# Nanobody mutations against a bacterial plasmid stabilization protein

Target, a bacterial plasmid stabilization protein: MAGSIDLDWSDDALADLDRFAAFLQQQSPELAAIVAEEIIARAQLLSRHPKLGRPISTREEYRQIVMQVLGGTYVFQYRYDGNRIVMLRVFHGREAR

Starting nanobody, numbered sequentially along the chain: QVQLQESGGGLVQAGGSLRLSCAVSGITFSNALMYWYRQAPGKQRELVAIIFGSRFTIYADSAKGRFTISRDNTKNTVYLQMDNLKPEDTAVYYCNAAVNGVRYWGQGTQVTVSS

Computed backbone of the complex, before any changes:
């Protein structure tokens, strides 16, 4: 039985997580950990629903989805080529255009 | 089946260093959230550090500046470099992985820091 699609994180997407964690850790390291865990868990939803996001270019493999994470809005940009997903960027709602 | 095996613990004098290792099998290591926890006698287990991917890390306040978490995906291994050790760092150190909402624990490795 086929399971989830492999999902990897680019260096840029990991740097986005670092930015969120660094901001939150100044207030509460525990909150930063919880938020990061939830962001990562929410992104994993795409492993079973890789076309859940909408195409963001004429190349349909590049997609974007907006998700709520613990009261915050996050924009996930990713690439799905039919075999695997690569998380490209994560933005907080105030950062997204 | 998922297996996490810690190693590298032992007895060390205050001010010394240790490197802990956690060998992981049975999961897709690159996708796992990896943790180090510790538990001293009579105390609650506490988070020490988290790593995800090649560079995302979080440290507990007690670990910042002294401990460094890292990973080697070619060896499916997570490390905890502990420098400037203090007697209060004495504890059993546990490796933990979270994958798809499920947590897996190692058996732990004892670190004892003598003054």
């Amino acid at each position: 039985m086929a399971g989830s699609i492999d999902l990897d994180w680019s260096d840029d997407a990991l740097a986005d997580l670092d930015r969120f964690a660094a901001f939150l850790q100044q207030q509460s390291p525990e909150l930063a950990a919880i938020v990061a865990e939830e962001i990562i868990a929410r992104a994993q939803l795409l492993s079973r629903h890789p076309k859940l996001g909408r195409p963001i270019s004429t190349r349909e493999e590049y997609r974007q989805i907006v998700m709520q994470v613990l009261g915050g809005t996050y924009v996930f940009q990713y690439r799905y080529d039919g075999n695997r997903i690569v998380m490209l960027r994560v933005f907080h709602g105030r950062e997204a255009r | 089946q998922v297996q996490l095996q810690e190693s590298g613990g032992g007895l060390v004098q205050a001010g010394g260093s240790l490197r802990l290792s956690c060998a992981v099998s049975g999961i897709t290591f690159s996708n796992a959230l990896m943790y180090w926890y510790r538990q001293a006698p009579g105390k609650q287990r506490e988070l020490v550090a988290i790593i995800f991917g090649s560079r995302f890390t979080i440290y507990a306040d007690s670990a910042k500046g002294r401990f460094t978490i890292s990973r080697d995906n070619t060896k499916n291994t997570v490390y905890l470099q502990m420098d400037n050790l203090k007697p209060e760092d004495t504890a059993v150190y546990y490796c933990n992985a979270a994958v798809n909402g499920v947590r897996y624990w190692g058996q732990g490795t004892q670190v004892t820091v003598s003054s």

All structures and binding outcomes here were computed by a prediction model, not measured in a laboratory.

## Step 1

V99->L enlarged a CDR3 residue that had no stable contact with the target. The variant ranked level with the starting design, which remained the incumbent. Leucine only grazed target Q44, apparently adding little.

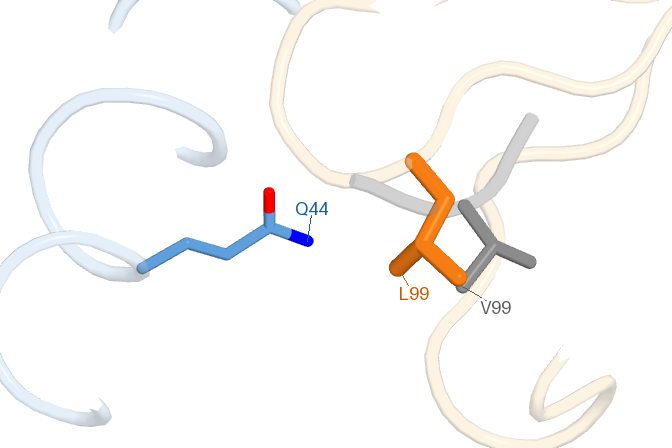
V99->L near target Q44, with the old side chain gray, the new one orange and target residues blue. In every panel, a dashed line is a polar contact in that particular model; a bond that most other predictions lack is treated as absent in the text.

## Step 2

In N31->E/A98->V/N100->R, binder N31 had brushed target L7 and D8, A98 had made no lasting contact, and N100 had grazed target Q44. The modelled interface improved, making this the incumbent.

The backbones of E31 and R100 both hydrogen-bonded to target Q44, although E31 lay near the like-charged target D6. R100 also packed against Q44 and hydrogen-bonded to target S4, while V98 leaned on target E37. Together, these probably anchored the loops better.

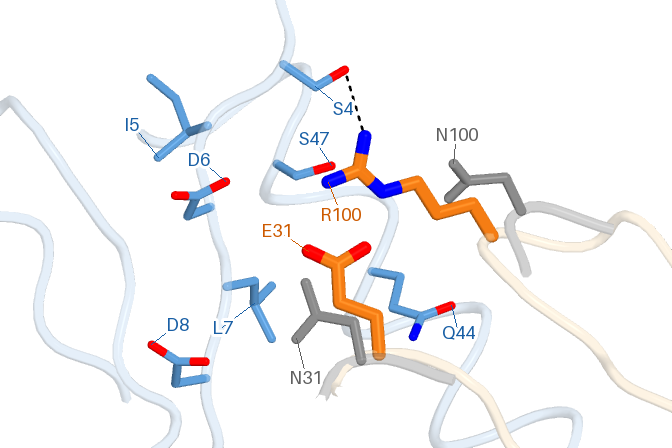
N100->R and N31->E near target S4, D6, L7 and Q44.

## Step 3

R55->E reversed the charge of a CDR2 residue that lay against target L14 and formed a salt bridge with target D18. The variant ranked far lower, with no reliable binding arrangement. Repulsion between glutamate and D18 was a likely cause.

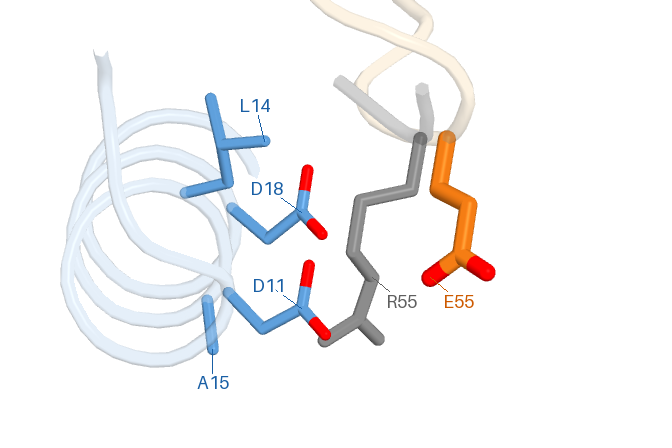
R55->E overlaid on the incumbent's pose, near target D11, L14 and D18.

## Step 4

L33->R/R55->Y replaced the leucine resting on target E37 and I40 and the arginine paired with target D18. It came out far behind in the prediction and could not be placed confidently. Tyrosine cannot form a salt bridge, and arginine may have suited nonpolar I40 poorly; either could have contributed.

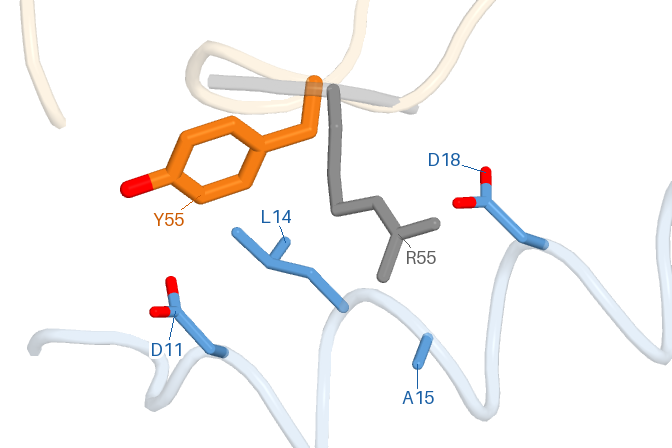
R55->Y overlaid on the incumbent's pose, near target L14 and D18.

## Step 5

R55->V put a short hydrophobic side chain where arginine had met target L14 and D18. This was expected to be a much weaker binder. Valine still touched L14, but the salt bridge vanished, as did packing by binder F52 on target L17 and binder R100 on target Q44. Hydrophobic contact alone seemed insufficient here.

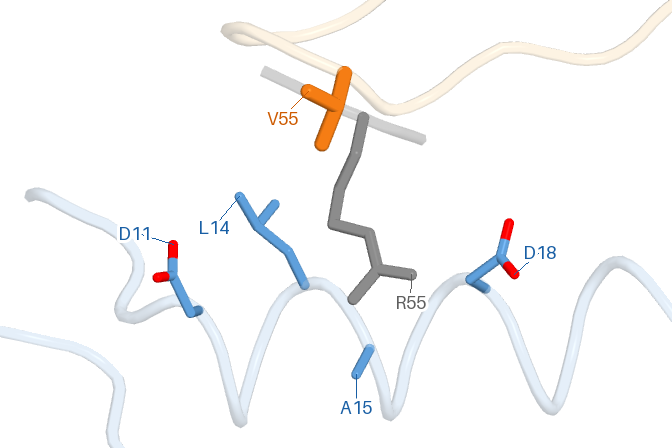
R55->V near target L14 and D18.

## Step 6

L33->D/F56->L altered the leucine against target E37 and I40 and the ring covering target L17, D18, A21 and A36. The design ranked much lower, and its placement was uncertain. Aspartate may have repelled E37, or leucine may have underfilled the ring's space.

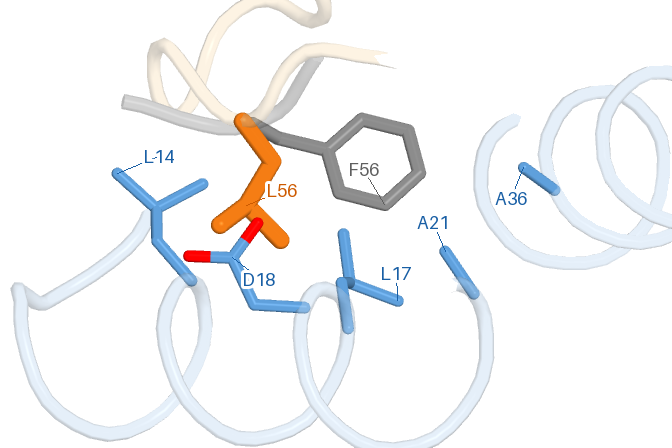
F56->L overlaid on the incumbent's pose, near target L17, D18, A21 and A36.

## Step 7

I50->L/I58->M changed neighbors on the binder surface: I50 touched target A33, and I58 spanned target A21, Q25, P29, A32 and A33. The modelled interface deteriorated.

L50 kept its contact, but M58 missed target P29 and binder F52 lost target L17, although the binder's Y59 backbone gained a hydrogen bond to target Q25. Shape probably mattered, since both replacements remained hydrophobic.

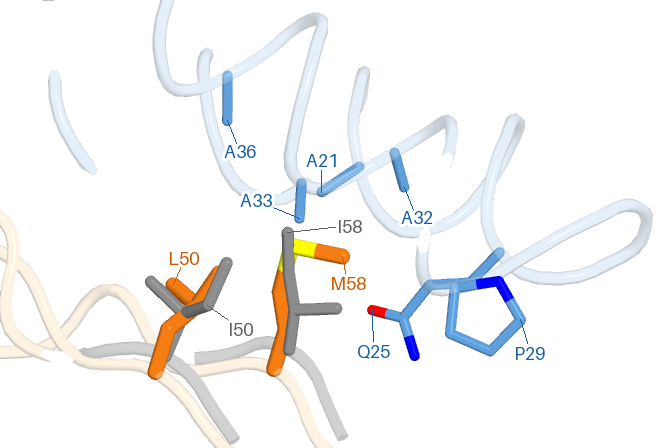
I58->M and I50->L near target A21, Q25, P29 and A33.

## Step 8

S54->N/Y59->K involved peripheral residues, S54 skimming target D11 and L14, and Y59 skimming target Q25 and P29. The pair came out behind in the prediction. Both replacements kept those faint contacts, while binder R100 stopped packing against target Q44. The local contacts offered no clear explanation.

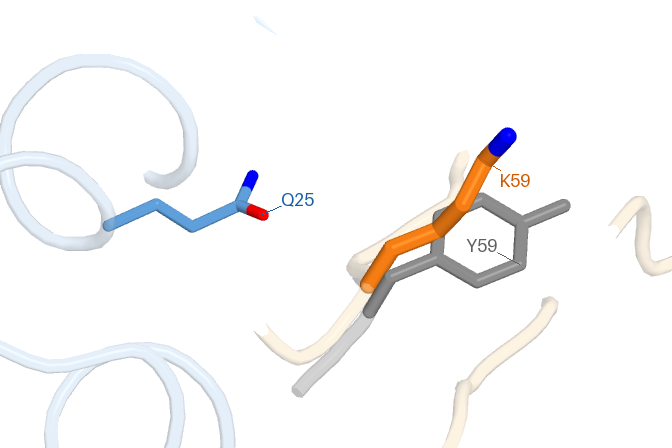
Y59->K near target Q25.

## Step 9

E31->N restored the original residue in place of a glutamate that sat near target D6 and hydrogen-bonded through its backbone to target Q44. The reversion ranked lower.

Asparagine merely brushed target L7 and Q44, and binder R100 also lost its hold on Q44, though binder L47 reached target P29. Glutamate apparently helped position both loops despite the nearby negative charge.

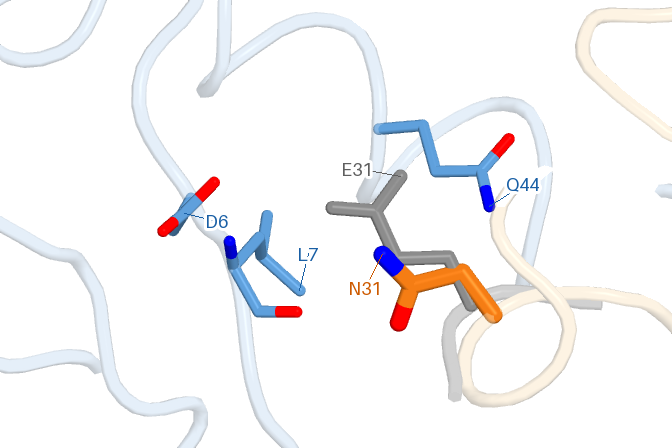
E31->N near target D6, L7 and Q44.

## Step 10

I50->V trimmed a methyl group from the side chain resting on target A33. The variant came out ahead in the prediction and became the incumbent. Valine hardly touched A33, but the binder's framework residue L47 now packed against target E30. Less bulk may have let the neighboring surface settle closer.

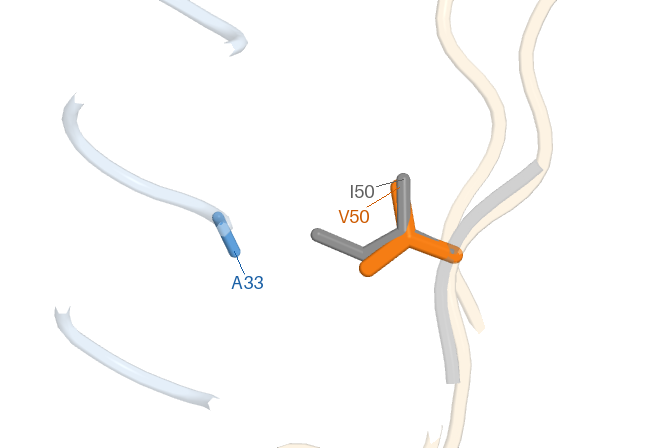
I50->V near target A33.

## Step 11

R103->D made an acid of the CDR3 arginine that formed a salt bridge with target E37. The modelled interface deteriorated sharply. Aspartate faced E37 with a like charge, and binder R55 lost its bridge to target D18, suggesting that repulsion disturbed the wider interface.

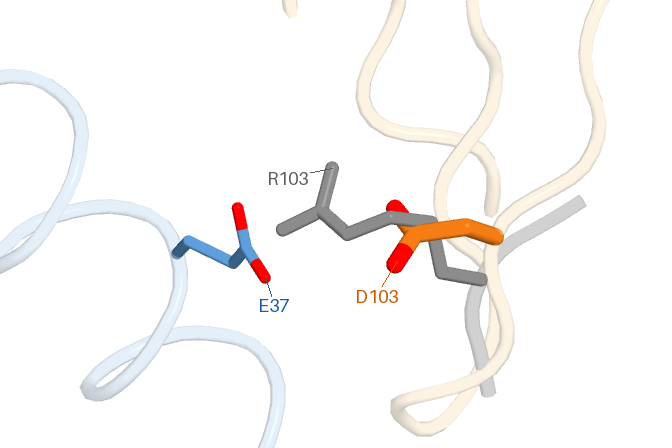
R103->D near target E37.

## Step 12

E31->Q/S54->R/Y59->F came next. In the incumbent, E31 lay near target D6 and hydrogen-bonded with target Q44 and the L7 backbone; S54 grazed target D11 and L14, and Y59 grazed target P29. The ranking was essentially unchanged, so the incumbent stayed.

R54 gained a salt bridge to target D11 and a hydrogen bond to the target's W9 backbone, while F59 remained peripheral. Q31 kept the bond to Q44 but lost L7, and binder R100 lost target S4. Gains and losses may have cancelled.

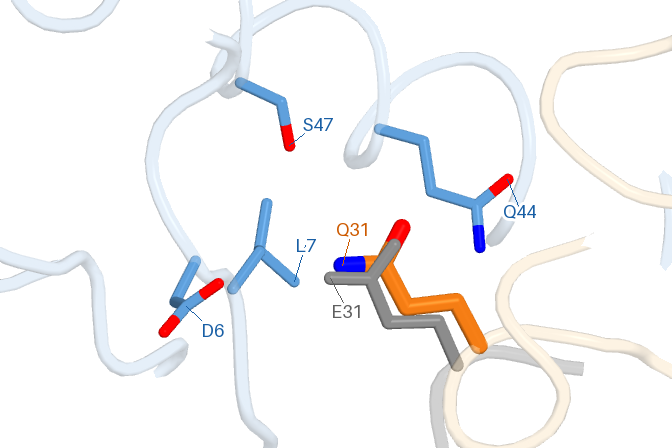
E31->Q near target D6, L7 and Q44.

## Step 13

L33->D/F52->W/R100->P affected every CDR. L33 had touched target E37 and I40, F52 had nestled among target W9, L14, L17 and I40, and R100 had hydrogen-bonded with target S4, I5 and Q44. The combination ranked far lower, with no dependable pose. Repulsion from aspartate, crowding by tryptophan and proline's constrained backbone were all plausible causes.

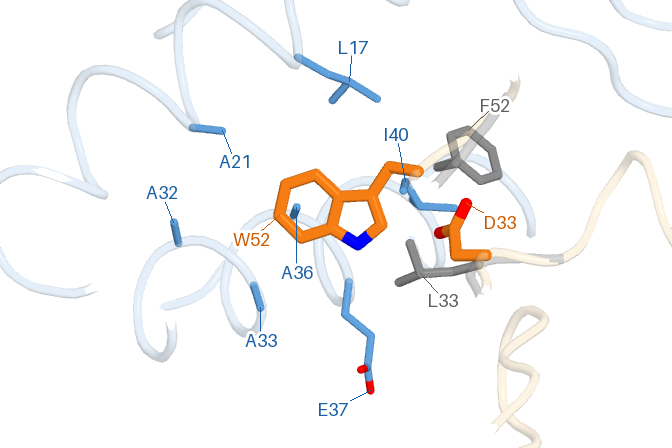
F52->W and L33->D overlaid on the incumbent's pose, near target L17, E37 and I40.

## Step 14

I58->W/G101->T enlarged the isoleucine spanning target A21, Q25, P29, A32 and A33, and a glycine just reaching target A41 and Q44. A much weaker binder was expected, and the complex was poorly defined. Tryptophan may have been too large, or the loop may have needed glycine's flexibility.

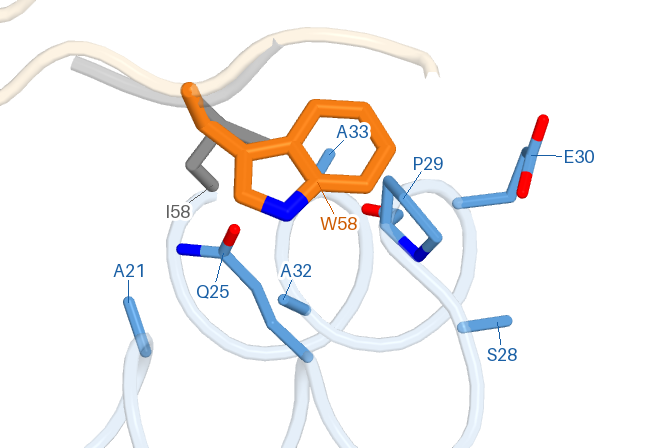
I58->W overlaid on the incumbent's pose, near target A21, Q25, P29 and A33.

## Step 15

Y35->S/R100->H replaced a tyrosine hydrogen-bonded to target E37 and the arginine engaging target S4, I5 and Q44. This design ranked higher and took over as the incumbent.

S35 made no persistent contact, and H100 retained only the packing and backbone hydrogen bond with Q44. Binder L33 also lost target I40. The contacts did not explain the gain, and neither mutation was tested alone.

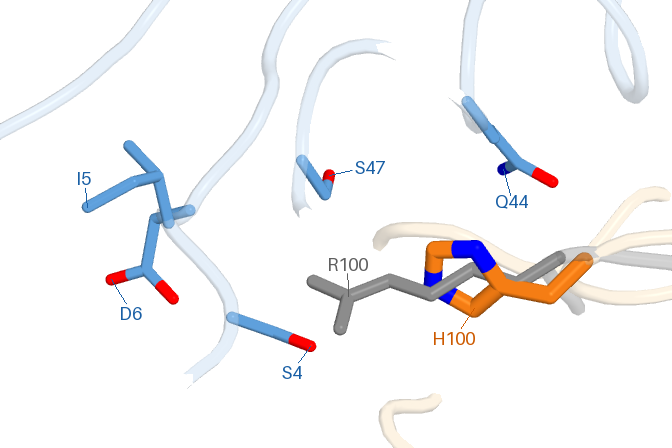
R100->H near target S4, I5 and Q44.

## Step 16

E31->L/R55->K/V98->T changed the glutamate bonded to target L7 and Q44, the arginine paired with target D18, and the valine against target E37. The variant came out behind in the prediction.

L31 packed against L7 and kept the Q44 bond, and T98 added a hydrogen bond to E37. Lysine, though positive, failed to bridge to D18. That loss was a plausible cause, consistent with the other replacements of R55, but was not isolated here.

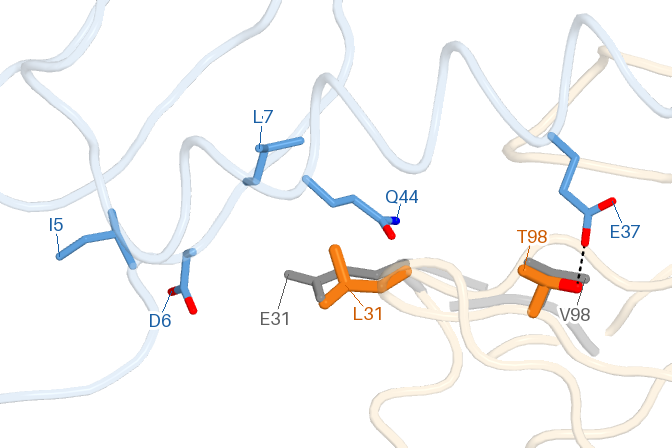
E31->L and V98->T near target L7, E37 and Q44.

## Step 17

G53->L added a side chain at a CDR2 glycine that lightly touched target L14. The design ranked far lower and had no trustworthy placement. There was probably no room for leucine, or the turn needed backbone angles that favor glycine.

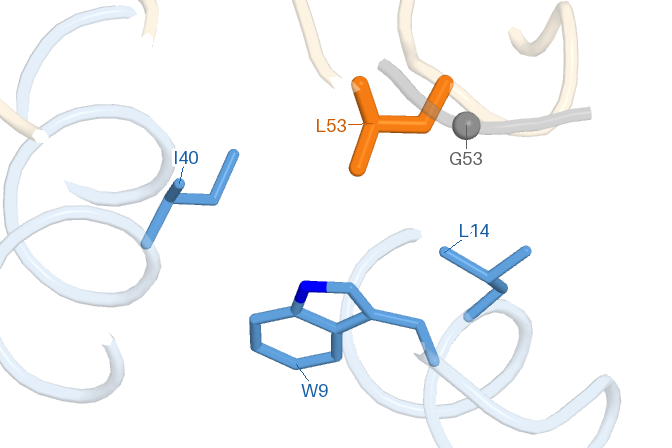
G53->L overlaid on the incumbent's pose, near target W9, L14 and I40.

## Step 18

E31->N/I58->Q/H100->G replaced the residues holding target Q44 and the isoleucine covering the patch around target P29 and A32. The modelled interface deteriorated greatly.

The binder shifted position. N31 lost its hydrogen bonds, while G100 bonded through its backbone to target Q44 and R48 but no longer packed there. Q58 hydrogen-bonded to target Q25 yet lost P29 and A32. The new polar contacts apparently could not compensate.

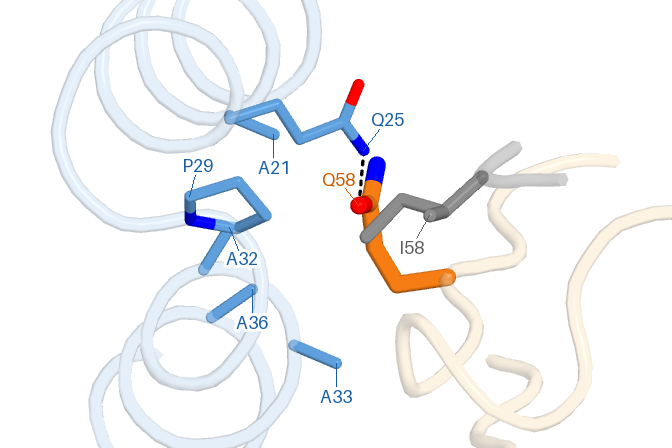
I58->Q near target A21, Q25, P29 and A32.

## Step 19

E31->I/F52->A/I58->Q changed the glutamate beside target D6, L7 and Q44, the ring among target W9, L14, L17 and I40, and the isoleucine stretching from target A21 to A33. It finished far behind in the prediction.

I31 packed against D6 and L7, but A52 retained only I40, and Q58 kept just A33 and a hydrogen bond to target Q25. Lost hydrophobic coverage was the likely cause, though the mutations' shares were unresolved.

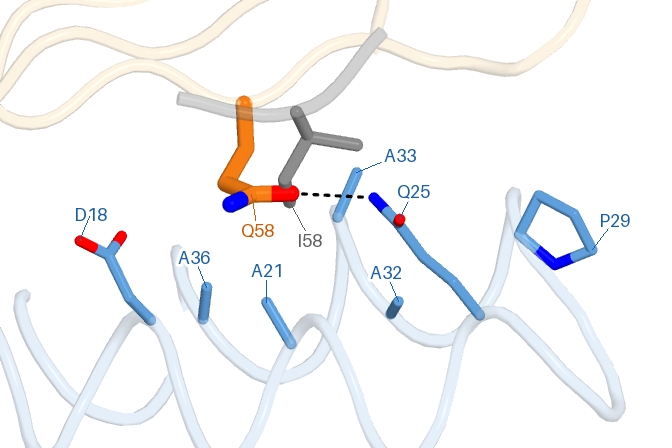
I58->Q near target A21, Q25, P29 and A33.

## The final design

The step 15 incumbent was best overall, carrying N31->E/Y35->S/I50->V/A98->V/N100->H. It ranked far higher than the start, with a confidently predicted interface.

Final sequence: QVQLQESGGGLVQAGGSLRLSCAVSGITFSEALMSWYRQAPGKQRELVAVIFGSRFTIYADSAKGRFTISRDNTKNTVYLQMDNLKPEDTAVYYCNAVVHGVRYWGQGTQVTVSS

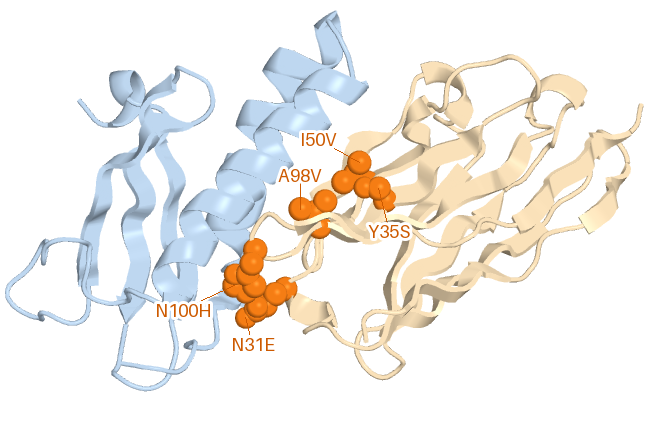
The final complex, with the target pale blue, the binder pale orange and side chains differing from the start as orange spheres.

## What the predictions favor

The predictions favored hydrophobic coverage of the target's helical face. Binder F52 met target W9, L14, L17 and I40; binder F56 covered target L17, D18, A21 and A36; and binder I58 filled the patch around target P29 and A32. These binder residues were only mutated in combinations, so their individual importance was inferred.

The clearest preferences were for arginine at binder positions 55 and 103, opposite target D18 and E37, and for glycine at 53. Binder L33 and V98 also packed against E37. Valine was preferred to isoleucine at binder position 50, with L47 reaching target P29 and E30. Glutamate at 31 and histidine at 100 held target Q44 through their backbones.

The models argued against acids facing target D18 or E37, bulk at binder position 53, and trading broad hydrophobic packing for a polar contact.